Mutating a nanobody against a diguanylate cyclase

Target, a diguanylate cyclase from an unclassified Pseudoalteromonas: MKCEIKRCARNKEPISLIMCDIDFFKRYNDNYGHQKGDEVLISVAKSLHKLCKRTGDLTARYGGEEFAIILSATDAEHCFIFTNLIQEKIAELAIEHKHSSVSEKLTLSVGFHSIIPNTKTKPEDLINKADKALYNAKRTGRNKISEFPSH

Starting nanobody (both chains numbered sequentially): QVQLVESGGGSVQAGGSLRLSCAASGNTRDIVQYGWFRQGPGKEREGVASIIGRGTKTYYTDSVKGRFTISQDNAKNTIYLQMNSLKPEDTAMYFCAGSEGFILNWPNEDEYDYWGRGTQVTVSS

The two are predicted to dock like this:
Amino acid sequence: MKCEIKRCARNKEPISLIMCDIDFFKRYNDNYGHQKGDEVLISVAKSLHKLCKRTGDLTARYGGEEFAIILSATDAEHCFIFTNLIQEKIAELAIEHKHSSVSEKLTLSVGFHSIIPNTKTKPEDLINKADKALYNAKRTGRNKISEFPSH
Amino acid sequence: QVQLVESGGGSVQAGGSLRLSCAASGNTRDIVQYGWFRQGPGKEREGVASIIGRGTKTYYTDSVKGRFTISQDNAKNTIYLQMNSLKPEDTAMYFCAGSEGFILNWPNEDEYDYWGRGTQVTVSS
């Protein structure tokens, strides 16, 4: 991520960070088993990877059920379009989740932040803001997309 | 697999119009972005227009802005290129392309996964 921030700063291009979290994933594992949970993580990761075609775009598992996506040369408008494609792809998986409080299918909560970085821009600041947007998506009902700054 | 088949090419006088169609078949839900490219005589293939987000956002090269319109009919799995005010320099083989990934930099043809065979457009003086 640090290299992509520096490159975008030199080119005066926007960069976007997306943070995703699988809604009620602990309940999923508790009721369907950890082997099925691992299959879900693989399926989600594959879907996200297919959307990331460009050099400089990175998809990473950030935690147990969290995913991070870095989009170089991507402003907030285009990032929002990308996050809607994420929601579409996850819905197409049609993974049953009878123990979710928000759907009968597996869903994601998504937060993102987009900036035009400069030479002083720190990765941690971008991460913290995207994570705050993710928290807002989860707090306001899950299965949704939030952009920082959130309301 | 996805198949893309272009149609609607032909010969037209300068100032005329043509509408190209690109019929997509197969696993078309896998395609998240479509583009039109063209290759003129003795020239490299260049991007003309692209469309993403199931029709939400469109892009055009400068030479066709205001004259060409890309659109997408999701029910018919068909992408259109409406070409108005045609000029002799628009003479080219036109190709439809599709990508399973998000492509912001539409001129990079290496990022498109599926290609049609092309349809010829000839604009006479």
């Amino acid at each position: 991520m640090k290299c992509e921030i520096k490159r975008c700063a030199r080119n005066k291009e926007p960069i976007s960070l997306i943070m995703c979290d699988i809604d009620f994933f602990k309940r999923y594992n508790d009721n369907y088993g950890h082997q099925k949970g691992d299959e879900v993580l693989i399926s989600v990761a594959k879907s996200l990877h297919k959307l990331c075609k460009r050099t400089g775009d990175l998809t990473a598992r950030y935690g147990g059920e969290e995913f991070a996506i870095i989009l170089s040369a991507t402003d907030a408008e285009h990032c929002f379009i990308f996050t809607n494609l994420i929601q579409e792809k996850i819905a197409e998986l049609a993974i049953e989740h009878k123990h979710s409080s928000v759907s009968e299918k597996l869903t994601l909560s998504v937060g993102f932040h987009s900036i035009i970085p400069n030479t002083k821009t720190k990765p941690e600041d971008l991460i913290n803001k995207a994570d705050k947007a993710l928290y807002n998506a989860k707090r306001t009902g899950r299965n949704k997309i939030s952009e920082f700054p959130s309301h | 697999q996805v198949q893309l088949v272009e149609s609607g090419g032909g010969s037209v006088q300068a100032g005329g119009s043509l509408r190209l169609s690109c019929a997509a078949s197969g696993n078309t839900r896998d395609i998240v972005q479509y583009g039109w490219f063209r290759q003129g005589p003795g020239k490299e293939r260049e991007g003309v227009a692209s469309i993403i987000g199931r029709g939400t956002k469109t892009y055009y090269t400068d030479s066709v802005k205001g004259r060409f319109t890309i659109s997408q009919d999701n029910a018919k799995n068909t992408i259109y290129l409406q070409m108005n005010s045609l000029k002799p320099e628009d003479t080219a083989m036109y190709f439809c392309a599709g990508s399973e990934g998000f492509i912001l930099n539409w001129p990079n043809e290496d990022e498109y996964d599926y290609w049609g065979r092309g349809t010829q457009v000839t604009v006479s003086s």

Every structure and every effect on binding described here is computed by a prediction model, not measured.

1. The first mutation is R to G at position 54, in the binder's CDR2. The arginine forms a salt bridge with target E88, but also lies near the like charge of target K89. Predicted binding is reduced, and the starting sequence remains the working design. The glycine variant cannot be placed reliably on the target, which suggests that the arginine contributes more than its proximity to the lysine costs.

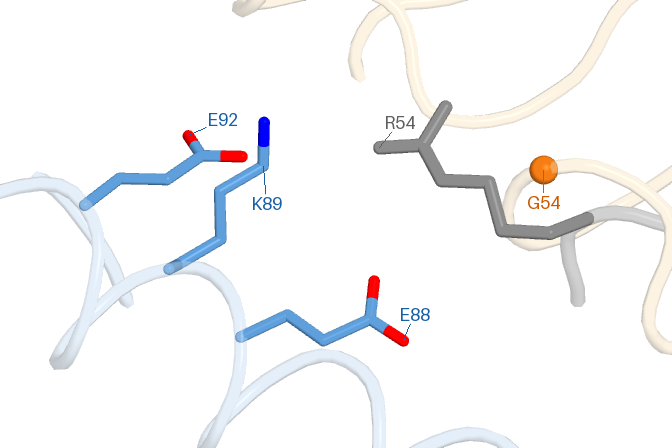
R to G at binder position 54 beside target E88, K89 and E92, with the old side chain in gray, the new residue in orange and target residues in blue. Throughout, dashed lines are the polar contacts of just the one model drawn; the description keeps to bonds found in a majority of the models.

2. Binder I52, in CDR2, rests against target I81, and the mutation is I to W at position 52. This design ranks lower and is set aside. Its binding geometry is uncertain, so there are no new contacts to interpret, though the indole may simply be too bulky for the space.

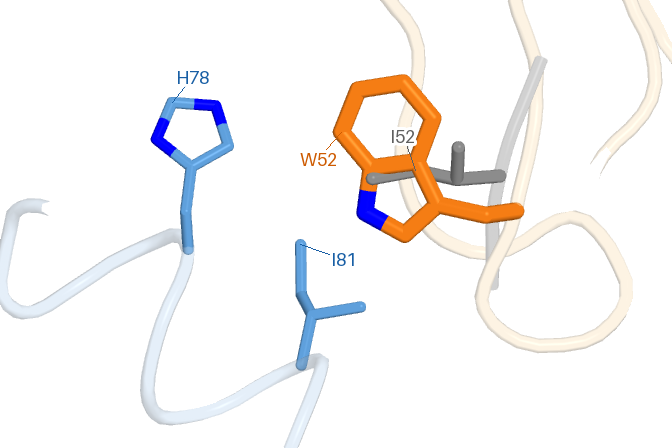
I to W at binder position 52, with target H78 and I81.

3. In CDR3, L to P at position 104 replaces a leucine that contacts target T74 and H78. The mutation is expected to enhance affinity and enters the working design. Proline stays against target H78 and adds a backbone hydrogen bond to it. Because its ring restricts backbone rotation, proline may hold the loop in a shape that suits this surface.

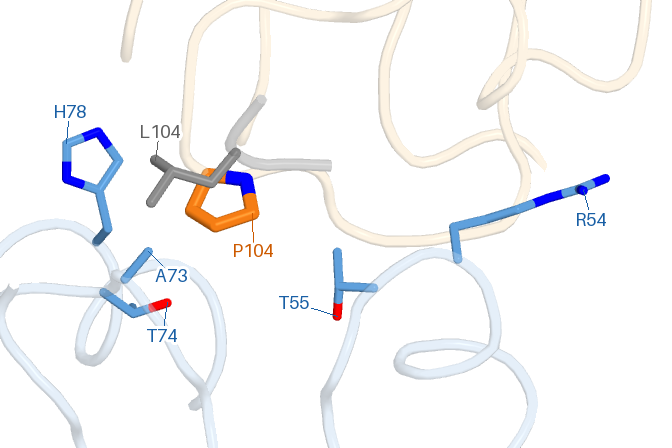
L to P at binder position 104, with target T55, T74 and H78.

4. The next mutation is D to F at position 113, where the CDR3 aspartate only grazes target K53. It is predicted to be severely damaging, so the aspartate stays. No dependable complex emerges. So faint a contact hardly explains the loss, although an acid plausibly suits the neighborhood of target K53 and R54 better than a hydrophobic ring does.

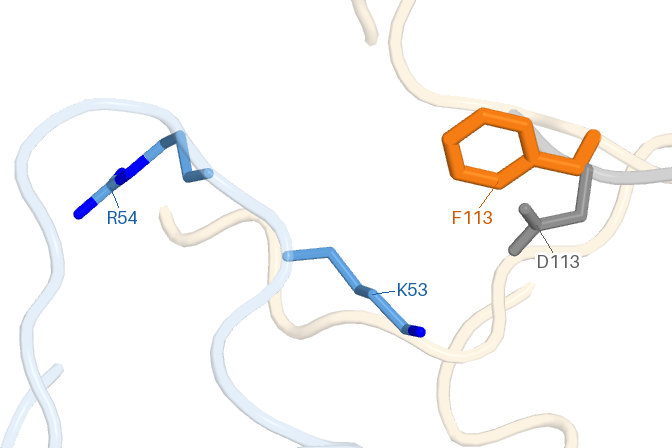
D to F at binder position 113, with target K53 and R54.

5. Binder F102, in CDR3, sits among target H78, I81, F82 and L85, and its backbone hydrogen-bonds to that of target L51. With F to L at position 102, the design is inferior by the score and is dropped. Leucine retains only target F82 and L85. Binder R29 also loses contact with target E92, and binder P104 loses its hydrogen bond to target H78. The smaller side chain probably underfills this largely hydrophobic patch.

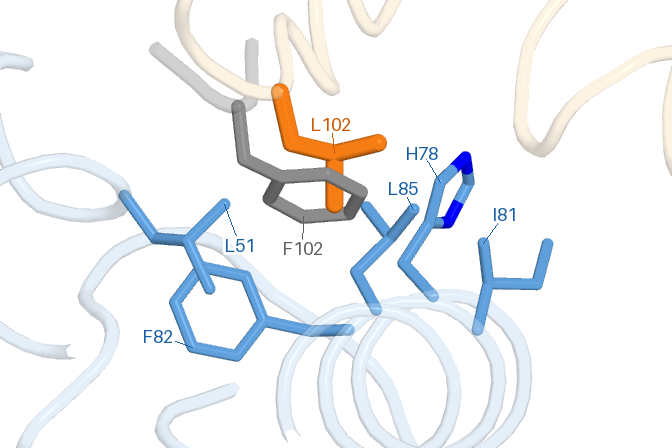
F to L at binder position 102, among target L51, H78, I81, F82 and L85.

6. This design combines three CDR3 mutations: F to W at position 102, P to L at position 104 and E to K at position 111. The phenylalanine occupies the hydrophobic patch, the proline lies against target H78, and the glutamate brushes target R54. The combination ranks far lower, and none of it is kept. The model finds no trustworthy arrangement of the chains. Crowding, a looser loop or charge repulsion could each contribute, but their effects cannot be separated here.

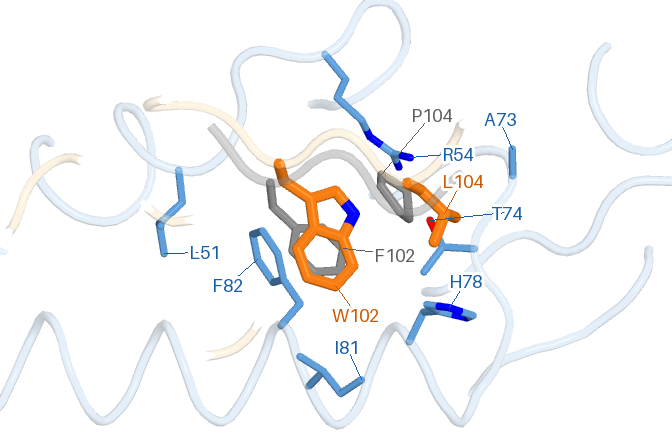
F to W at binder position 102 and P to L at position 104, with target L51, T74, H78, I81 and F82.

7. Back in CDR2, T to R at position 56 replaces a threonine in marginal contact with target I81. Predicted binding is greatly improved, and R56 joins P104 in the working design. The arginine lies along target I81 and forms a salt bridge with target E88. Binder R54 gains contact with target L85 and a salt bridge to target E92, while binder I103 meets target K53. Arginine likely fits because its hydrocarbon stem covers a nonpolar part of the helix while its charged tip reaches an acid.

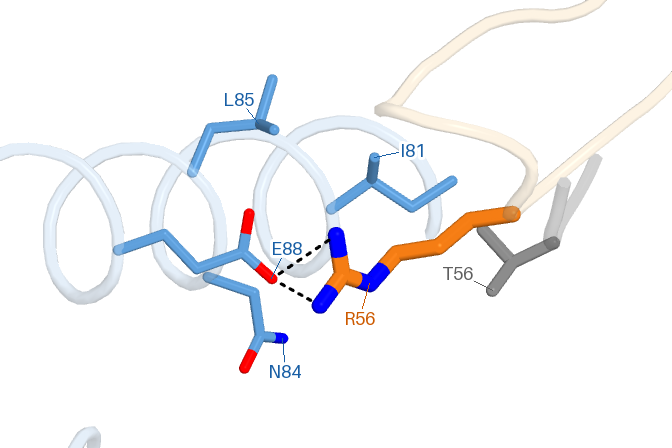
T to R at binder position 56, with target I81, N84, L85 and E88.

8. Binder S99, in CDR3, scarcely reaches target K53. After S to V at position 99, predicted binding is essentially unchanged, and the working design keeps serine. Valine makes only glancing contact with target R54. Binder D30 gains salt bridges to target K50 and K89, a reminder that additional modelled contacts need not raise a design's rank.

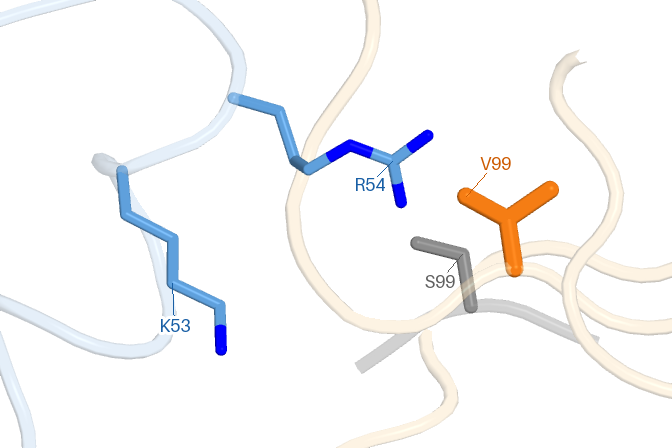
S to V at binder position 99, with target K53 and R54.

9. Three mutations come together: Q to E at position 33 in CDR1, and S to V at position 99 and N to R at position 105 in CDR3. The glutamine has no consistent target contact, the serine skims target K53, and the asparagine skims target R54 and A73. The result is superior by the score, so all three enter the working design. Binder E33 still has no stable partner, while V99 and R105 lightly touch target R54 and H78, respectively. The salt bridges from binder D30 seen in design 8 reappear. Target K53 now pairs with binder E100 instead of D113 and loses contact with binder I103. The benefit may be indirect, and this design alone cannot assign it to any one mutation.

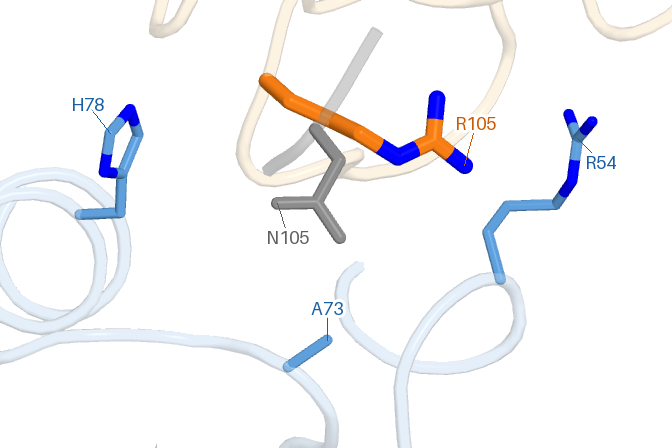
N to R at binder position 105, with target R54, A73 and H78.

10. CDR3 next receives G to Y at position 101, F to Y at position 102 and P to H at position 104. The glycine lies just within reach of target K50, L51 and R54, the phenylalanine fills the hydrophobic patch, and the proline contacts target T55, T74 and H78. The set is expected to reduce affinity sharply and is discarded. Binder Y101 leans on target K53 and R54, Y102 keeps much of the ring's packing and hydrogen-bonds to the backbone of target H78, and H104 bonds to the backbone of target A73. Target R54 gains a salt bridge with binder E111, but loses its bridge with binder D113 and its backbone hydrogen bonds with binder E100 and E111. The larger residues may disturb the loop's fit, though none can be singled out.

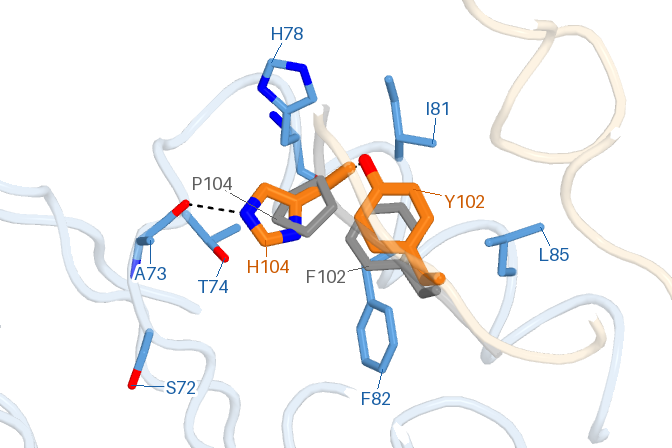
F to Y at binder position 102 and P to H at position 104, with target A73, H78, I81, F82 and L85.

11. The reversion P to L at position 104 is now made alone, removing the proline that sits against target T55, T74 and H78. Predicted binding is strongly reduced, and proline is retained. Leucine touches target T55, L71, T74 and F82 but not H78, which also loses its packing with binder K57 and F102. Together with design 3, this suggests that proline helps seat the binder around that histidine.

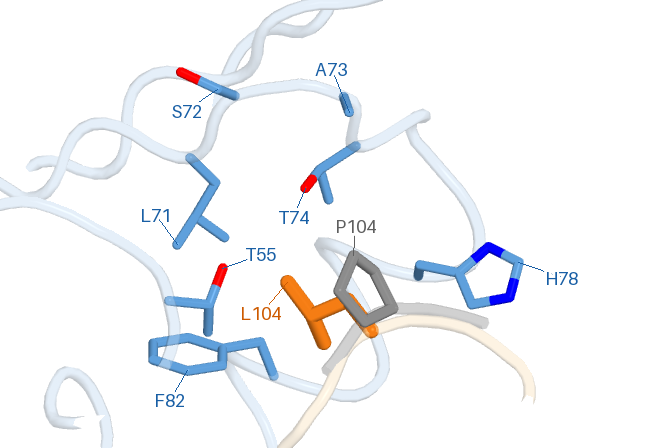
P to L at binder position 104, with target T55, L71, T74, H78 and F82.

12. Another reversion, R to N at position 105, removes an arginine that only brushes target H78. The design ranks lower, so the arginine stays. Asparagine actually forms hydrogen bonds to target H78, so the contacts do not explain the result. The comparison does isolate binder R105 as favorable in this background, suggesting that it contributes to the gain in design 9.

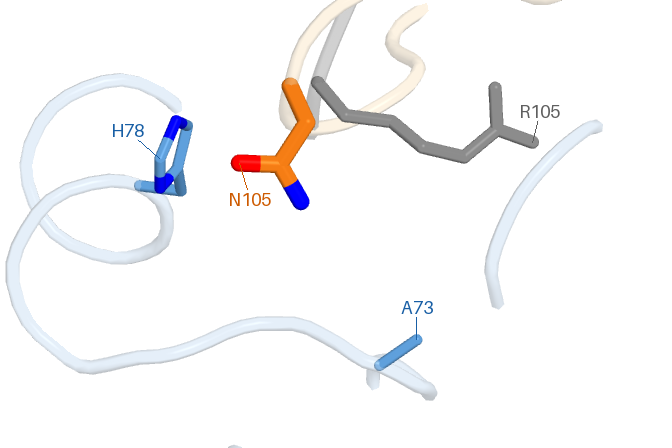
R to N at binder position 105, with target A73 and H78.

13. With G to D at position 101, an acid replaces the CDR3 glycine that grazes target K50, L51 and R54. The mutation is predicted to be highly damaging and is not kept. Aspartate forms salt bridges with target K53 and R54, and some contacts appear elsewhere. However, the bridges from binder R54 to target E92, binder R56 to target E88 and binder E100 to target K53 disappear. A side chain here may shift the whole binder, or the loop may need glycine's backbone freedom. Either reading is compatible with design 10.

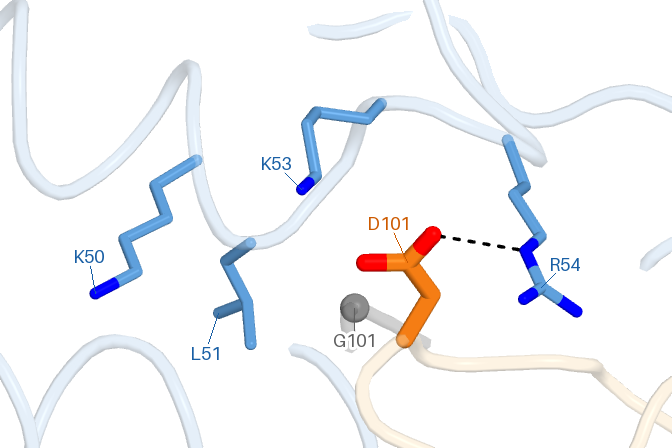
G to D at binder position 101, with target K50, L51, K53 and R54.

14. Binder I103, in CDR3, rests on target R54, and the mutation is I to E at position 103. This design is far inferior by the score, and isoleucine remains. Although glutamate could in principle pair with the arginine, no reliable binding mode is found. The position may need nonpolar packing more than a complementary charge.

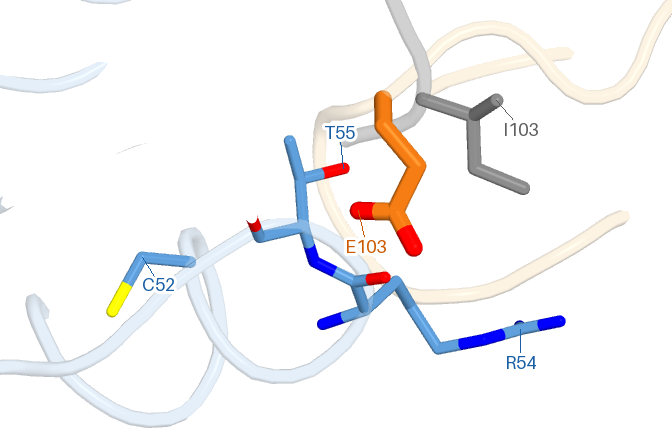
I to E at binder position 103, overlaid on the working design's pose, with target C52, R54 and T55.

15. In CDR1, R to W at position 29 replaces an arginine whose backbone hydrogen-bonds to target K89. The mutation is predicted to be tolerated, ranking about level with the working design, which keeps arginine. Tryptophan preserves the bond and adds contact with target K89 and E92. The side chain probably matters little because the shared interaction uses the main chain.

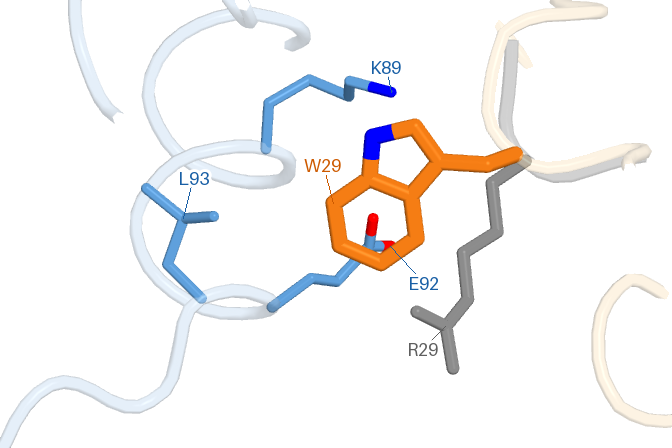
R to W at binder position 29, with target K89, E92 and L93.

16. This design carries I to V at position 52, P to Y at position 104 and D to H at position 113. The isoleucine lightly touches target H78, the proline contacts target T55, T74 and H78, and the aspartate forms a salt bridge with target R54. Predicted binding is greatly reduced, and all three are rejected. The complex is too uncertain to interpret. Earlier designs make the changes at positions 104 and 113 plausible causes, but neither is isolated here.

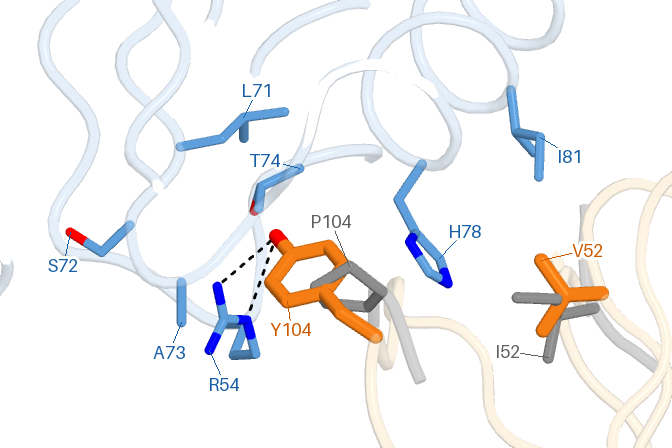
P to Y at binder position 104 and I to V at position 52, with target R54, T74, H78 and I81.

The best design overall is design 9, which ranks far higher than the start and has a confidently predicted interface. It carries Q to E at position 33, T to R at position 56, S to V at position 99, L to P at position 104 and N to R at position 105.

Final sequence: QVQLVESGGGSVQAGGSLRLSCAASGNTRDIVEYGWFRQGPGKEREGVASIIGRGRKTYYTDSVKGRFTISQDNAKNTIYLQMNSLKPEDTAMYFCAGVEGFIPRWPNEDEYDYWGRGTQVTVSS

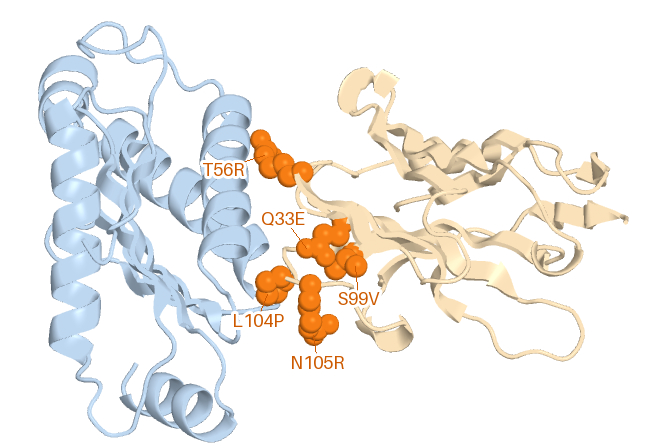
The final complex, with the target in pale blue, the binder in pale orange and the side chains that differ from the start as orange spheres.

Against this target, the predictions favor a hydrophobic center flanked by complementary charges. At the center, binder F102 supplies an aromatic ring for target L51, H78, I81, F82 and L85. Its neighbors do best as glycine at 101, nonpolar isoleucine at 103 and rigid proline at 104, and arginine is preferred to asparagine at 105 for reasons the contacts leave open. On one flank, the long, positive side chains of binder R54, R56 and K57 follow the helix bearing target E77, E88 and E92. On the other, acidic binder E100 and D113 meet target K53 and R54.

The predictions allow some latitude at binder positions 29 and 99. They disfavor tryptophan at 52, removing the arginine at 54, shrinking the side chain at 102, and giving up the proline at 104 or the acid at 113. They also disfavor acids at 101 and 103, despite the positive target residues nearby: a new salt bridge should be judged alongside what happens to the rest of the interface.